A binder for this site had to cover a patch of aromatic and aliphatic side chains while also accommodating the acids and bases around it. Burying greasy surface is generally favorable, but taking water away from a charge is costly unless it gets a partner. The target was an RNA polymerase sigma factor 70 region 4 type 2 domain-containing protein from Bacteroidota, and the design was a 67-residue helical minibinder. All structures and binding effects here were predicted by computation, not measured in a lab.

Target sequence: MINDGYDIEWRRFKEGDVKALESIYRTYIKSLINFGLKITDDLDLVKDSIQDMFIELWKYRQNLTDICEPQFYLFRALRNKLSRAMSRQSFVGIGEMQLSSDDMPTTYVELEILAREQEMQTRATLQQLLERLPKRQQEAVYLRFYCNFSYEAIASIKDMNYQSVLNLIQRALKTLRTEYSAIPPNR

Starting binder: MTFEEFERLYGGRDPPYWIQALRYIEDRAEGRSAEEKEELEERLIEIVEGVPQEERVSRLREFLRSL

Here is the predicted structure of the unmutated complex.
């Protein structure tokens, strides 16, 4: 069964409906900016890349395929655009990358517990902890837990193999678990 | 809707100005042919692609004011 909600609005956009374009922009702009900031610290570059992406989508809309998940398409497109822009800049802040393999991916339960126990303060604290992760880990965690992409979709978005995505996310969750346990309980 | 009213309500807000301009064109072209609306939209995209990003808002504003 196709998800008609996303197919219908994306199709209207492809057919030249400006209201659909505006709705898609409003639906995804916040998550696109947040995702772009997991890739680079340059907010102006992220904003400019998102604008250029939507301009290209509008201009070439008749060449687009029908899709079930506009978010997946948009995130992949933005990542590709930022990757090209950052290649021209040589390096964007390289987070500490530690390549290691763990046996098992960390479960959803640990992140869910962190978020549930102190919702308002926990969100602010978790955001601070996430910002300290290496950029590649931030990107992967955002895609997995904020955007609810499958590991396979994340692999496609990040141009990585499936096992590398599992390892990347597992390391990130291990770091978050360790650092969250070290934070005093909030009132 | 007048251009002054459009600028007061939407100028410099979300979504980006070029998307707001597309909506403005649709409003100003109400009653015109589909071909006329399409021509205005094509001119808008030509402006957006023809100038640096920092000049887009000013060039689009000039274009919309002329409608």

Each step mutated the working design, meaning the best binder so far, and was compared with it.

The first step was L22Y, in binder helix 2, where leucine rested against the target's V18 and W58. The variant's predicted engagement with the target faded sharply, so leucine stayed. No reliable bound arrangement emerged, leaving no new contacts to inspect. My guess is that a large ring with a polar tip was hard to fit against this greasy surface.

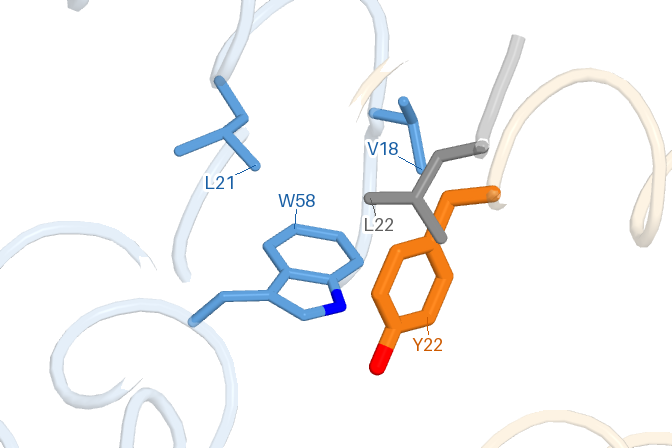
L22Y beside target V18, L21 and W58, with the old side chain gray, the new one orange and target residues blue. Only one of the repeated predictions is pictured each time, with dashes for its possible hydrogen bonds; only those that persist from model to model count as bonds in the text.

Next came E26M, a turn along the same helix, where glutamate lay against target V18. Binding held steady, per the model, and the mutation was not kept. Methionine only grazed target V18 and W58. Binder E41 gained packing and a hydrogen bond with that tryptophan while binder I45 lost contact with it, so the changes may have cancelled.

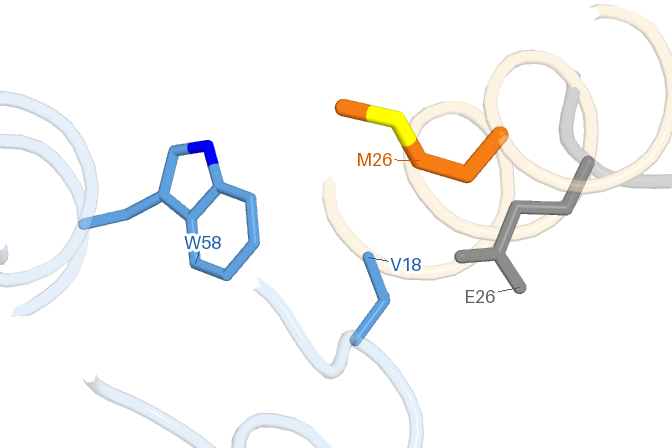
E26M shown with target V18 and W58.

Q53R, in helix 4, replaced a glutamine that touched target D48 and hydrogen-bonded to target D52. The variant was predicted to bind more strongly, and it became the working design. Arginine kept the packing and formed salt bridges with both aspartates. These acids sat a helical turn apart, so a long, positive side chain presumably suited them better than a neutral amide.

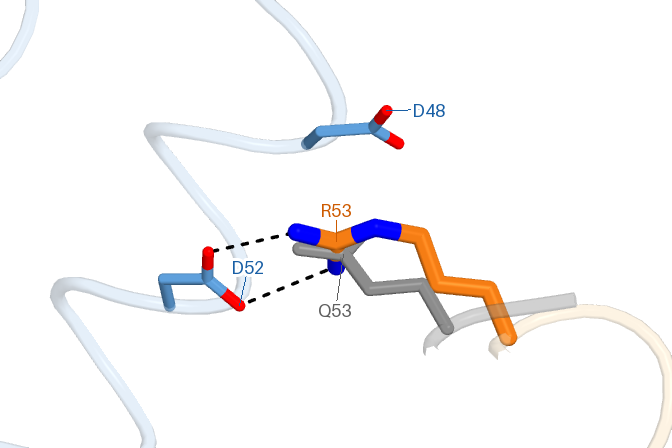
Q53R beside the target's D48 and D52.

R23V changed a helix 2 arginine that lay against target V18 and K19, close to the lysine's like charge, and formed a salt bridge with target E22. With this mutation, predicted affinity fell steeply, and arginine was retained. Valine touched only target V18. Losing the salt bridge was a likely cost, perhaps compounded by valine's poor fit in helices.

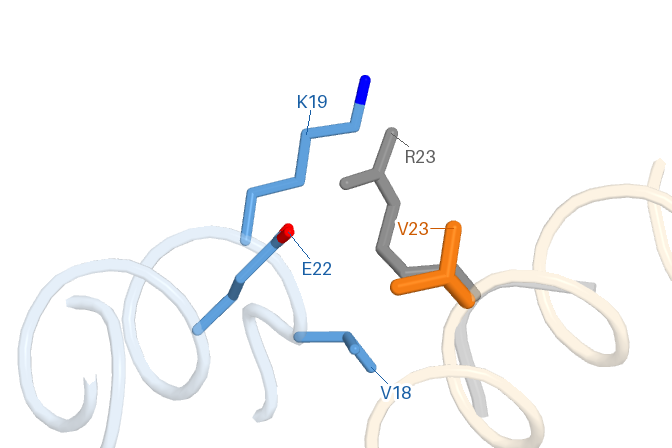
R23V with target V18, K19 and E22.

L22V shortened the helix 2 leucine that met target V18 and W58. Set against the working design, its modelled binding was inferior, and it was dropped. Valine still reached both residues, and binder E41 gained packing and a hydrogen bond with target W58, though binder R23 lost its packing against target K19. The contacts gave no clear explanation, but branching next to the backbone may have strained the helix.

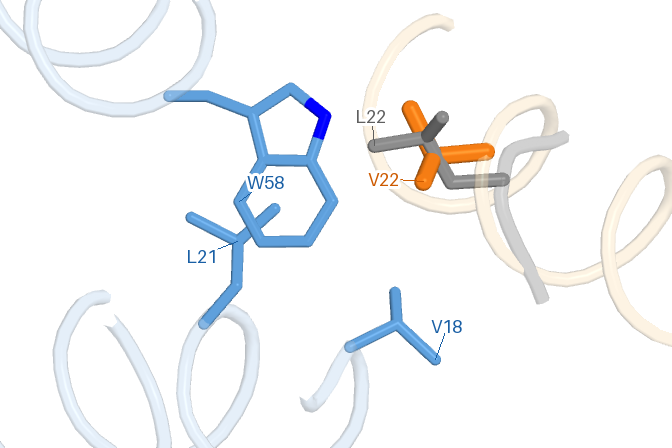
L22V next to target V18, L21 and W58.

R23Q put a neutral amide in place of the arginine spanning target V18, K19 and E22. When binding was assessed, the variant was predicted to bind less strongly than the working design and was set aside. Glutamine kept only the contact with target V18. Since it is polar and comfortable in helices, the loss pointed toward the missing charge and reach.

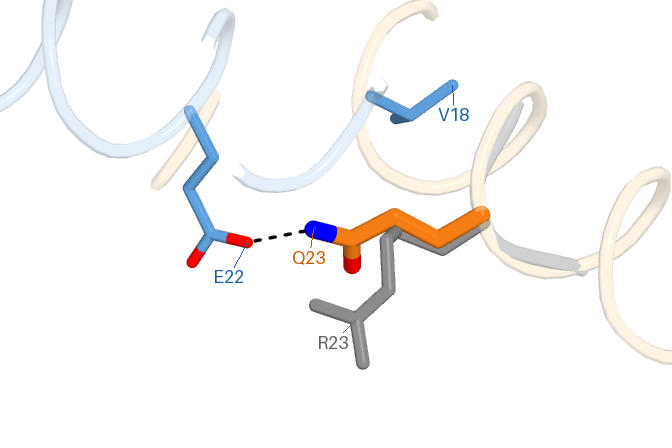
R23Q near target V18 and E22, with the old binder overlaid on the new pose.

W18Y altered the helix 2 tryptophan nestled among target L21, F54, I55 and W58. Computed engagement weakened a great deal, so tryptophan remained. Tyrosine touched target Q51, F54 and I55 but no longer L21 or W58. Binder I19 also lost target L21, while binder E41 picked up target W58. Possibly the hydroxyl was unwelcome in this nonpolar spot and pushed the binder into a different seating.

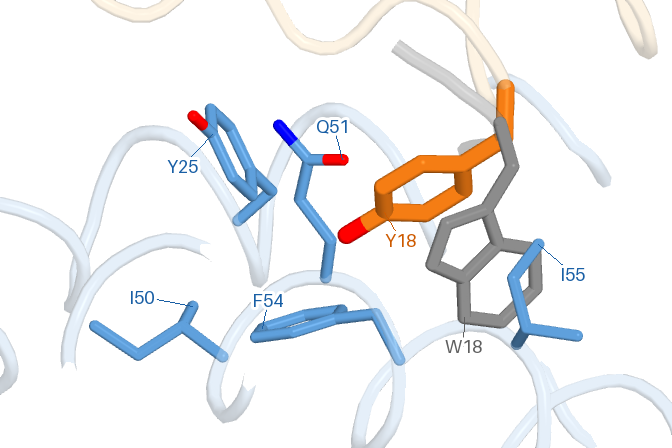
W18Y among target Y25, I50, Q51, F54 and I55, with the old binder overlaid on the new pose.

The next step tried R23M, replacing the arginine that touched target V18 and K19 and paired with target E22. Binding dropped heavily, per the model, and the working design stood. Methionine lay against target V18 and E22 but could form no salt bridge. Branched, polar and long nonpolar replacements had all lost ground, which suggested that the positive charge mattered.

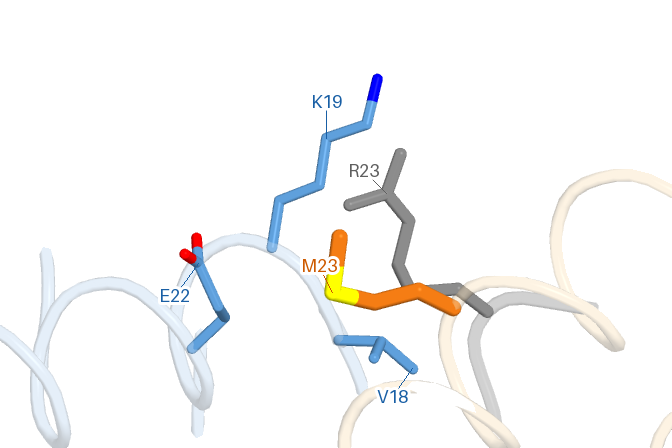
R23M alongside target V18, K19 and E22.

R56G removed a helix 4 side chain that formed a salt bridge with target D52. The variant was expected to bind about as strongly, and it was not adopted. Glycine made no lasting contact, binder R53 lost its own bridge to target D52, and binder P16 and R23 came away from target Q51 and K19, respectively. Gains elsewhere may have compensated: binder W18 reached target Q51, and binder E41 packed against and hydrogen-bonded to target W58.

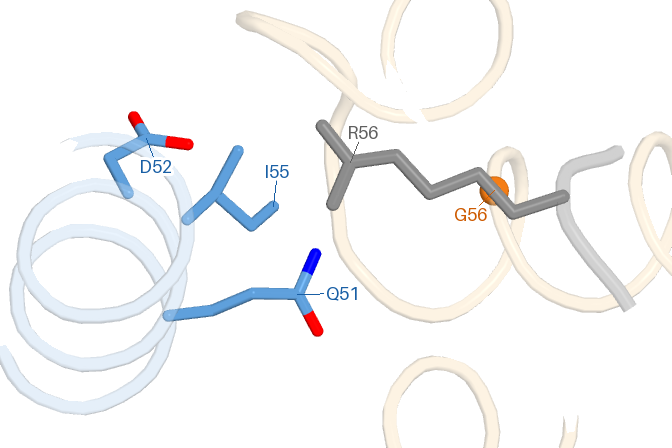
R56G with target Q51, D52 and I55.

L22A cut the leucine touching target V18 and W58 down to a methyl group. Computed affinity stayed about where it was, and leucine was kept. Alanine touched only target V18, and binder R23 no longer sat close to the like charge of target K19. That relief, or alanine's liking for helices, may have offset the lost packing. Helix preference would also explain why alanine fared better than valine.

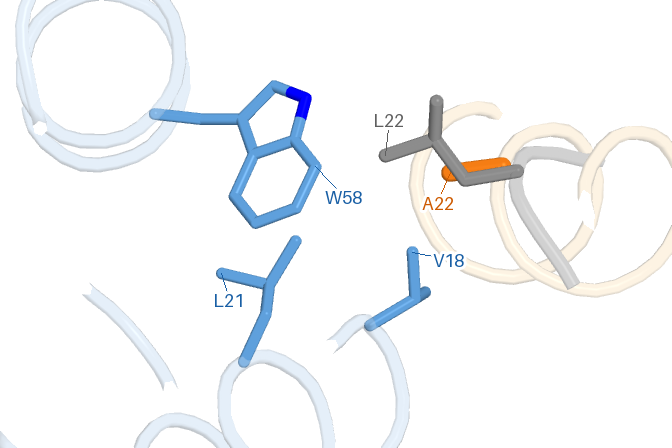
L22A facing target V18, L21 and W58.

E49H, in helix 3, replaced a glutamate that paired with target K59. Compared with the working design, its predicted binding was inferior, so glutamate stayed. Histidine settled against target I55, and the salt bridge disappeared. A mostly neutral ring was apparently a poor trade for a negative charge opposite the lysine.

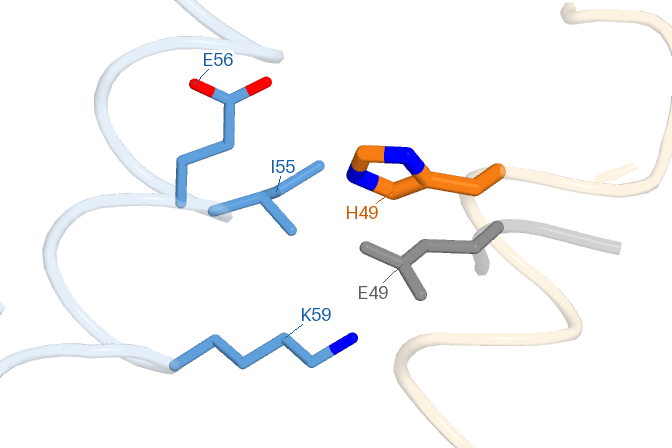
E49H near target I55, E56 and K59.

L22F put an aromatic ring where leucine met target V18 and W58. This variant was predicted to bind less strongly than the working design and was discarded. Phenylalanine kept those contacts and added target L21, but binder W18 lost target W58, and binder R23 drew away from target V18 and the charge of K19. As suspected for tyrosine, the ring may have been too bulky, gaining contact at its neighbors' expense.

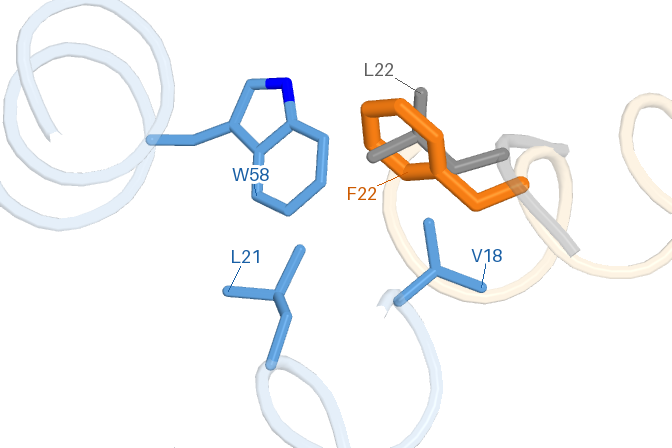
L22F shown with target V18, L21 and W58.

P15V changed a proline in the loop before helix 2, which rested on target E22 and Y25. Modelled engagement intensified, and the mutation joined Q53R in the working design. Valine held those contacts and also reached target R26, although the backbone hydrogen bond from binder D14 to that arginine was lost. The added packing, or a loop freed from proline's rigid ring, may have outweighed that loss.

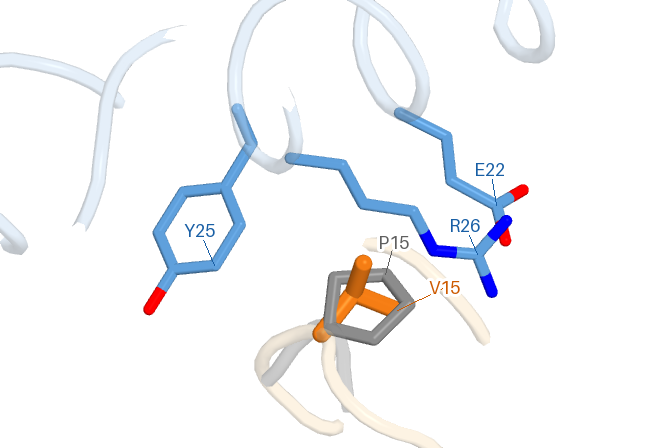
P15V beside target E22, Y25 and R26.

I45F was tried in helix 3, where isoleucine leaned on target W58 and K59. Modelled binding held steady, and isoleucine remained. Phenylalanine kept both partners and added target I55, while binder E26 lost touch with target V18. There seemed to be room for a ring here, but no net reward for it.

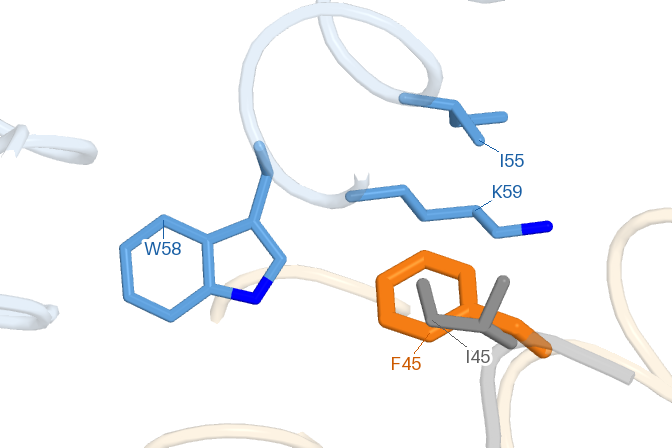
I45F next to target I55, W58 and K59.

One step combined L9R, R13S and E41Q. Binder L9 in helix 1 and R13 in the following loop had no persistent target contact, while E41 in helix 3 formed a salt bridge with target R61. The variant was predicted to bind more strongly, and all three mutations were carried forward.

Binder R9 still made no lasting contact, S13 brushed target R26, and Q41 only skimmed target V18, W58 and R61. Binder V15 also lost its packing against target Y25. These contacts did not explain the gain, and since none of the mutations was tested alone, none could be given the credit.

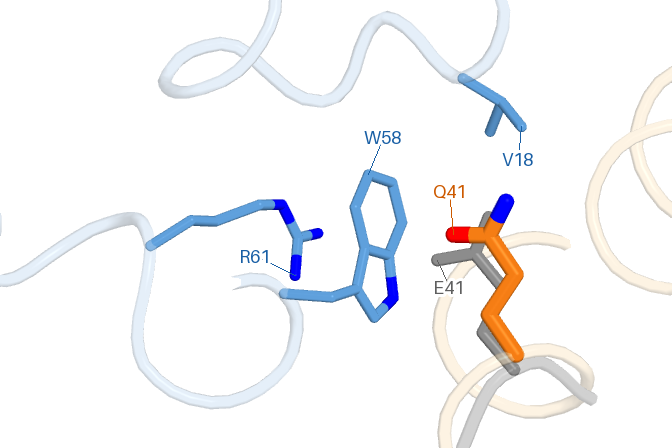
E41Q with target V18, W58 and R61.

R53K swapped the helix 4 arginine bridging target D48 and D52 for another base. Expected affinity stayed essentially where it was, and arginine was retained. Lysine reproduced the salt bridges and the packing against target D48, suggesting that the aspartates needed a positive charge within reach more than arginine's particular shape.

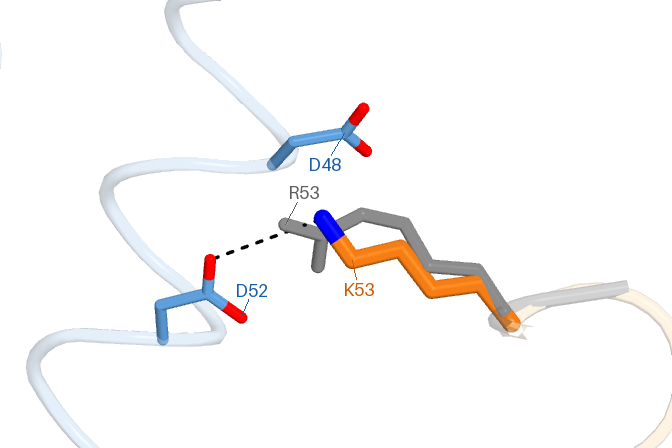
R53K facing target D48 and D52.

V15W enlarged the loop valine that now touched target E22 and R26. Against the working design, its computed binding was inferior, so valine stayed. Tryptophan covered target E22, Y25 and R26, but binder D14 lost a salt bridge it had been making with that arginine. The big ring may have disrupted a charge pair worth more than the extra packing.

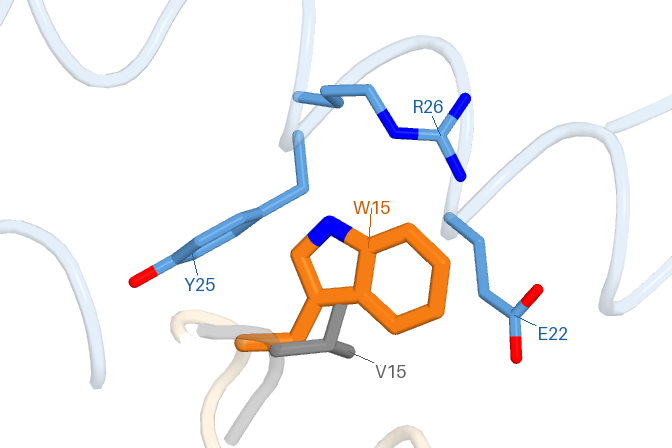
V15W alongside target E22, Y25 and R26.

W18F put a smaller ring in place of the tryptophan contacting target L21, F54, I55 and W58. The variant was predicted to bind about as strongly as the working design, which was left unchanged. Phenylalanine touched only target I55 and W58, and binder E26 came near the like charge of target D17. The contacts alone did not explain this tolerance, but the contrast with tyrosine implicated the hydroxyl more than ring size.

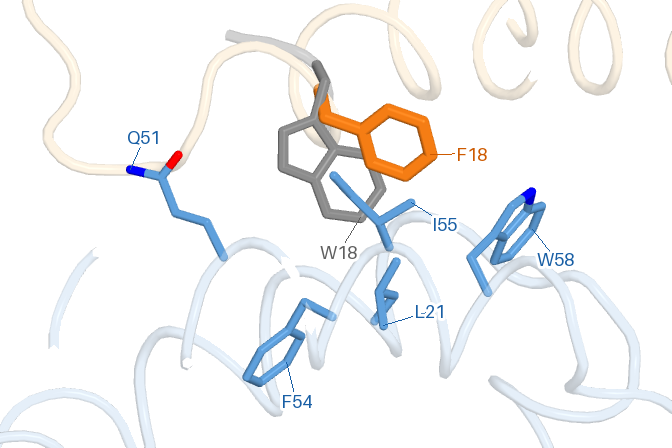
W18F among target L21, Q51, F54, I55 and W58.

The best design overall carried L9R, R13S, P15V, E41Q and Q53R. Its predicted binding was far better than the starting binder's, and its interface was modelled with confidence.

Final binder: MTFEEFERRYGGSDVPYWIQALRYIEDRAEGRSAEEKEELQERLIEIVEGVPREERVSRLREFLRSL

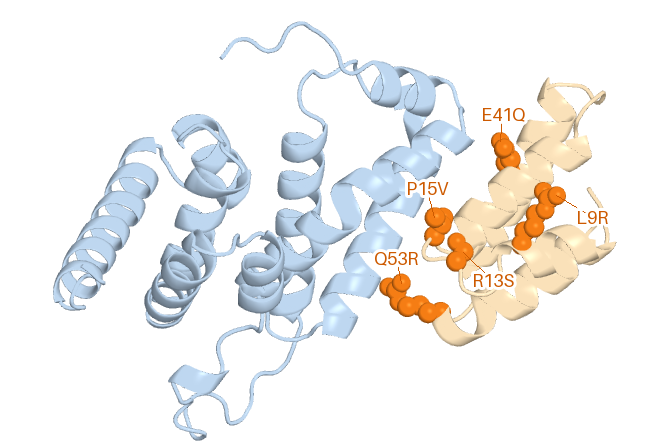
The final complex, with the target pale blue, the binder pale orange and side chains that differ from the start as orange spheres.

For this target, the predictions favored a nonpolar center flanked by matched charges. Binder W18, I19, L22, I45 and V48 covered the patch around target V18, L21, F54, I55 and W58, although binder positions 19 and 48 were never varied. On the binder, position 18 accepted tryptophan or phenylalanine, position 22 leucine or alanine, and position 45 isoleucine or phenylalanine. Loop position 15 did better with valine than with proline or tryptophan.

Around that center, the predictions favored arginine at binder position 23 opposite target E22, glutamate at 49 opposite target K59, and arginine or lysine at 53 opposite target D48 and D52. Binder E26 and R56 each tolerated the one replacement tried, and L9R, R13S and E41Q were supported only as a set. The changes to avoid in the binder, by these predictions, were tyrosine at 18, valine or an aromatic ring at 22, and giving up the salt bridge at 23 or 49, even when the replacement still packed against the target.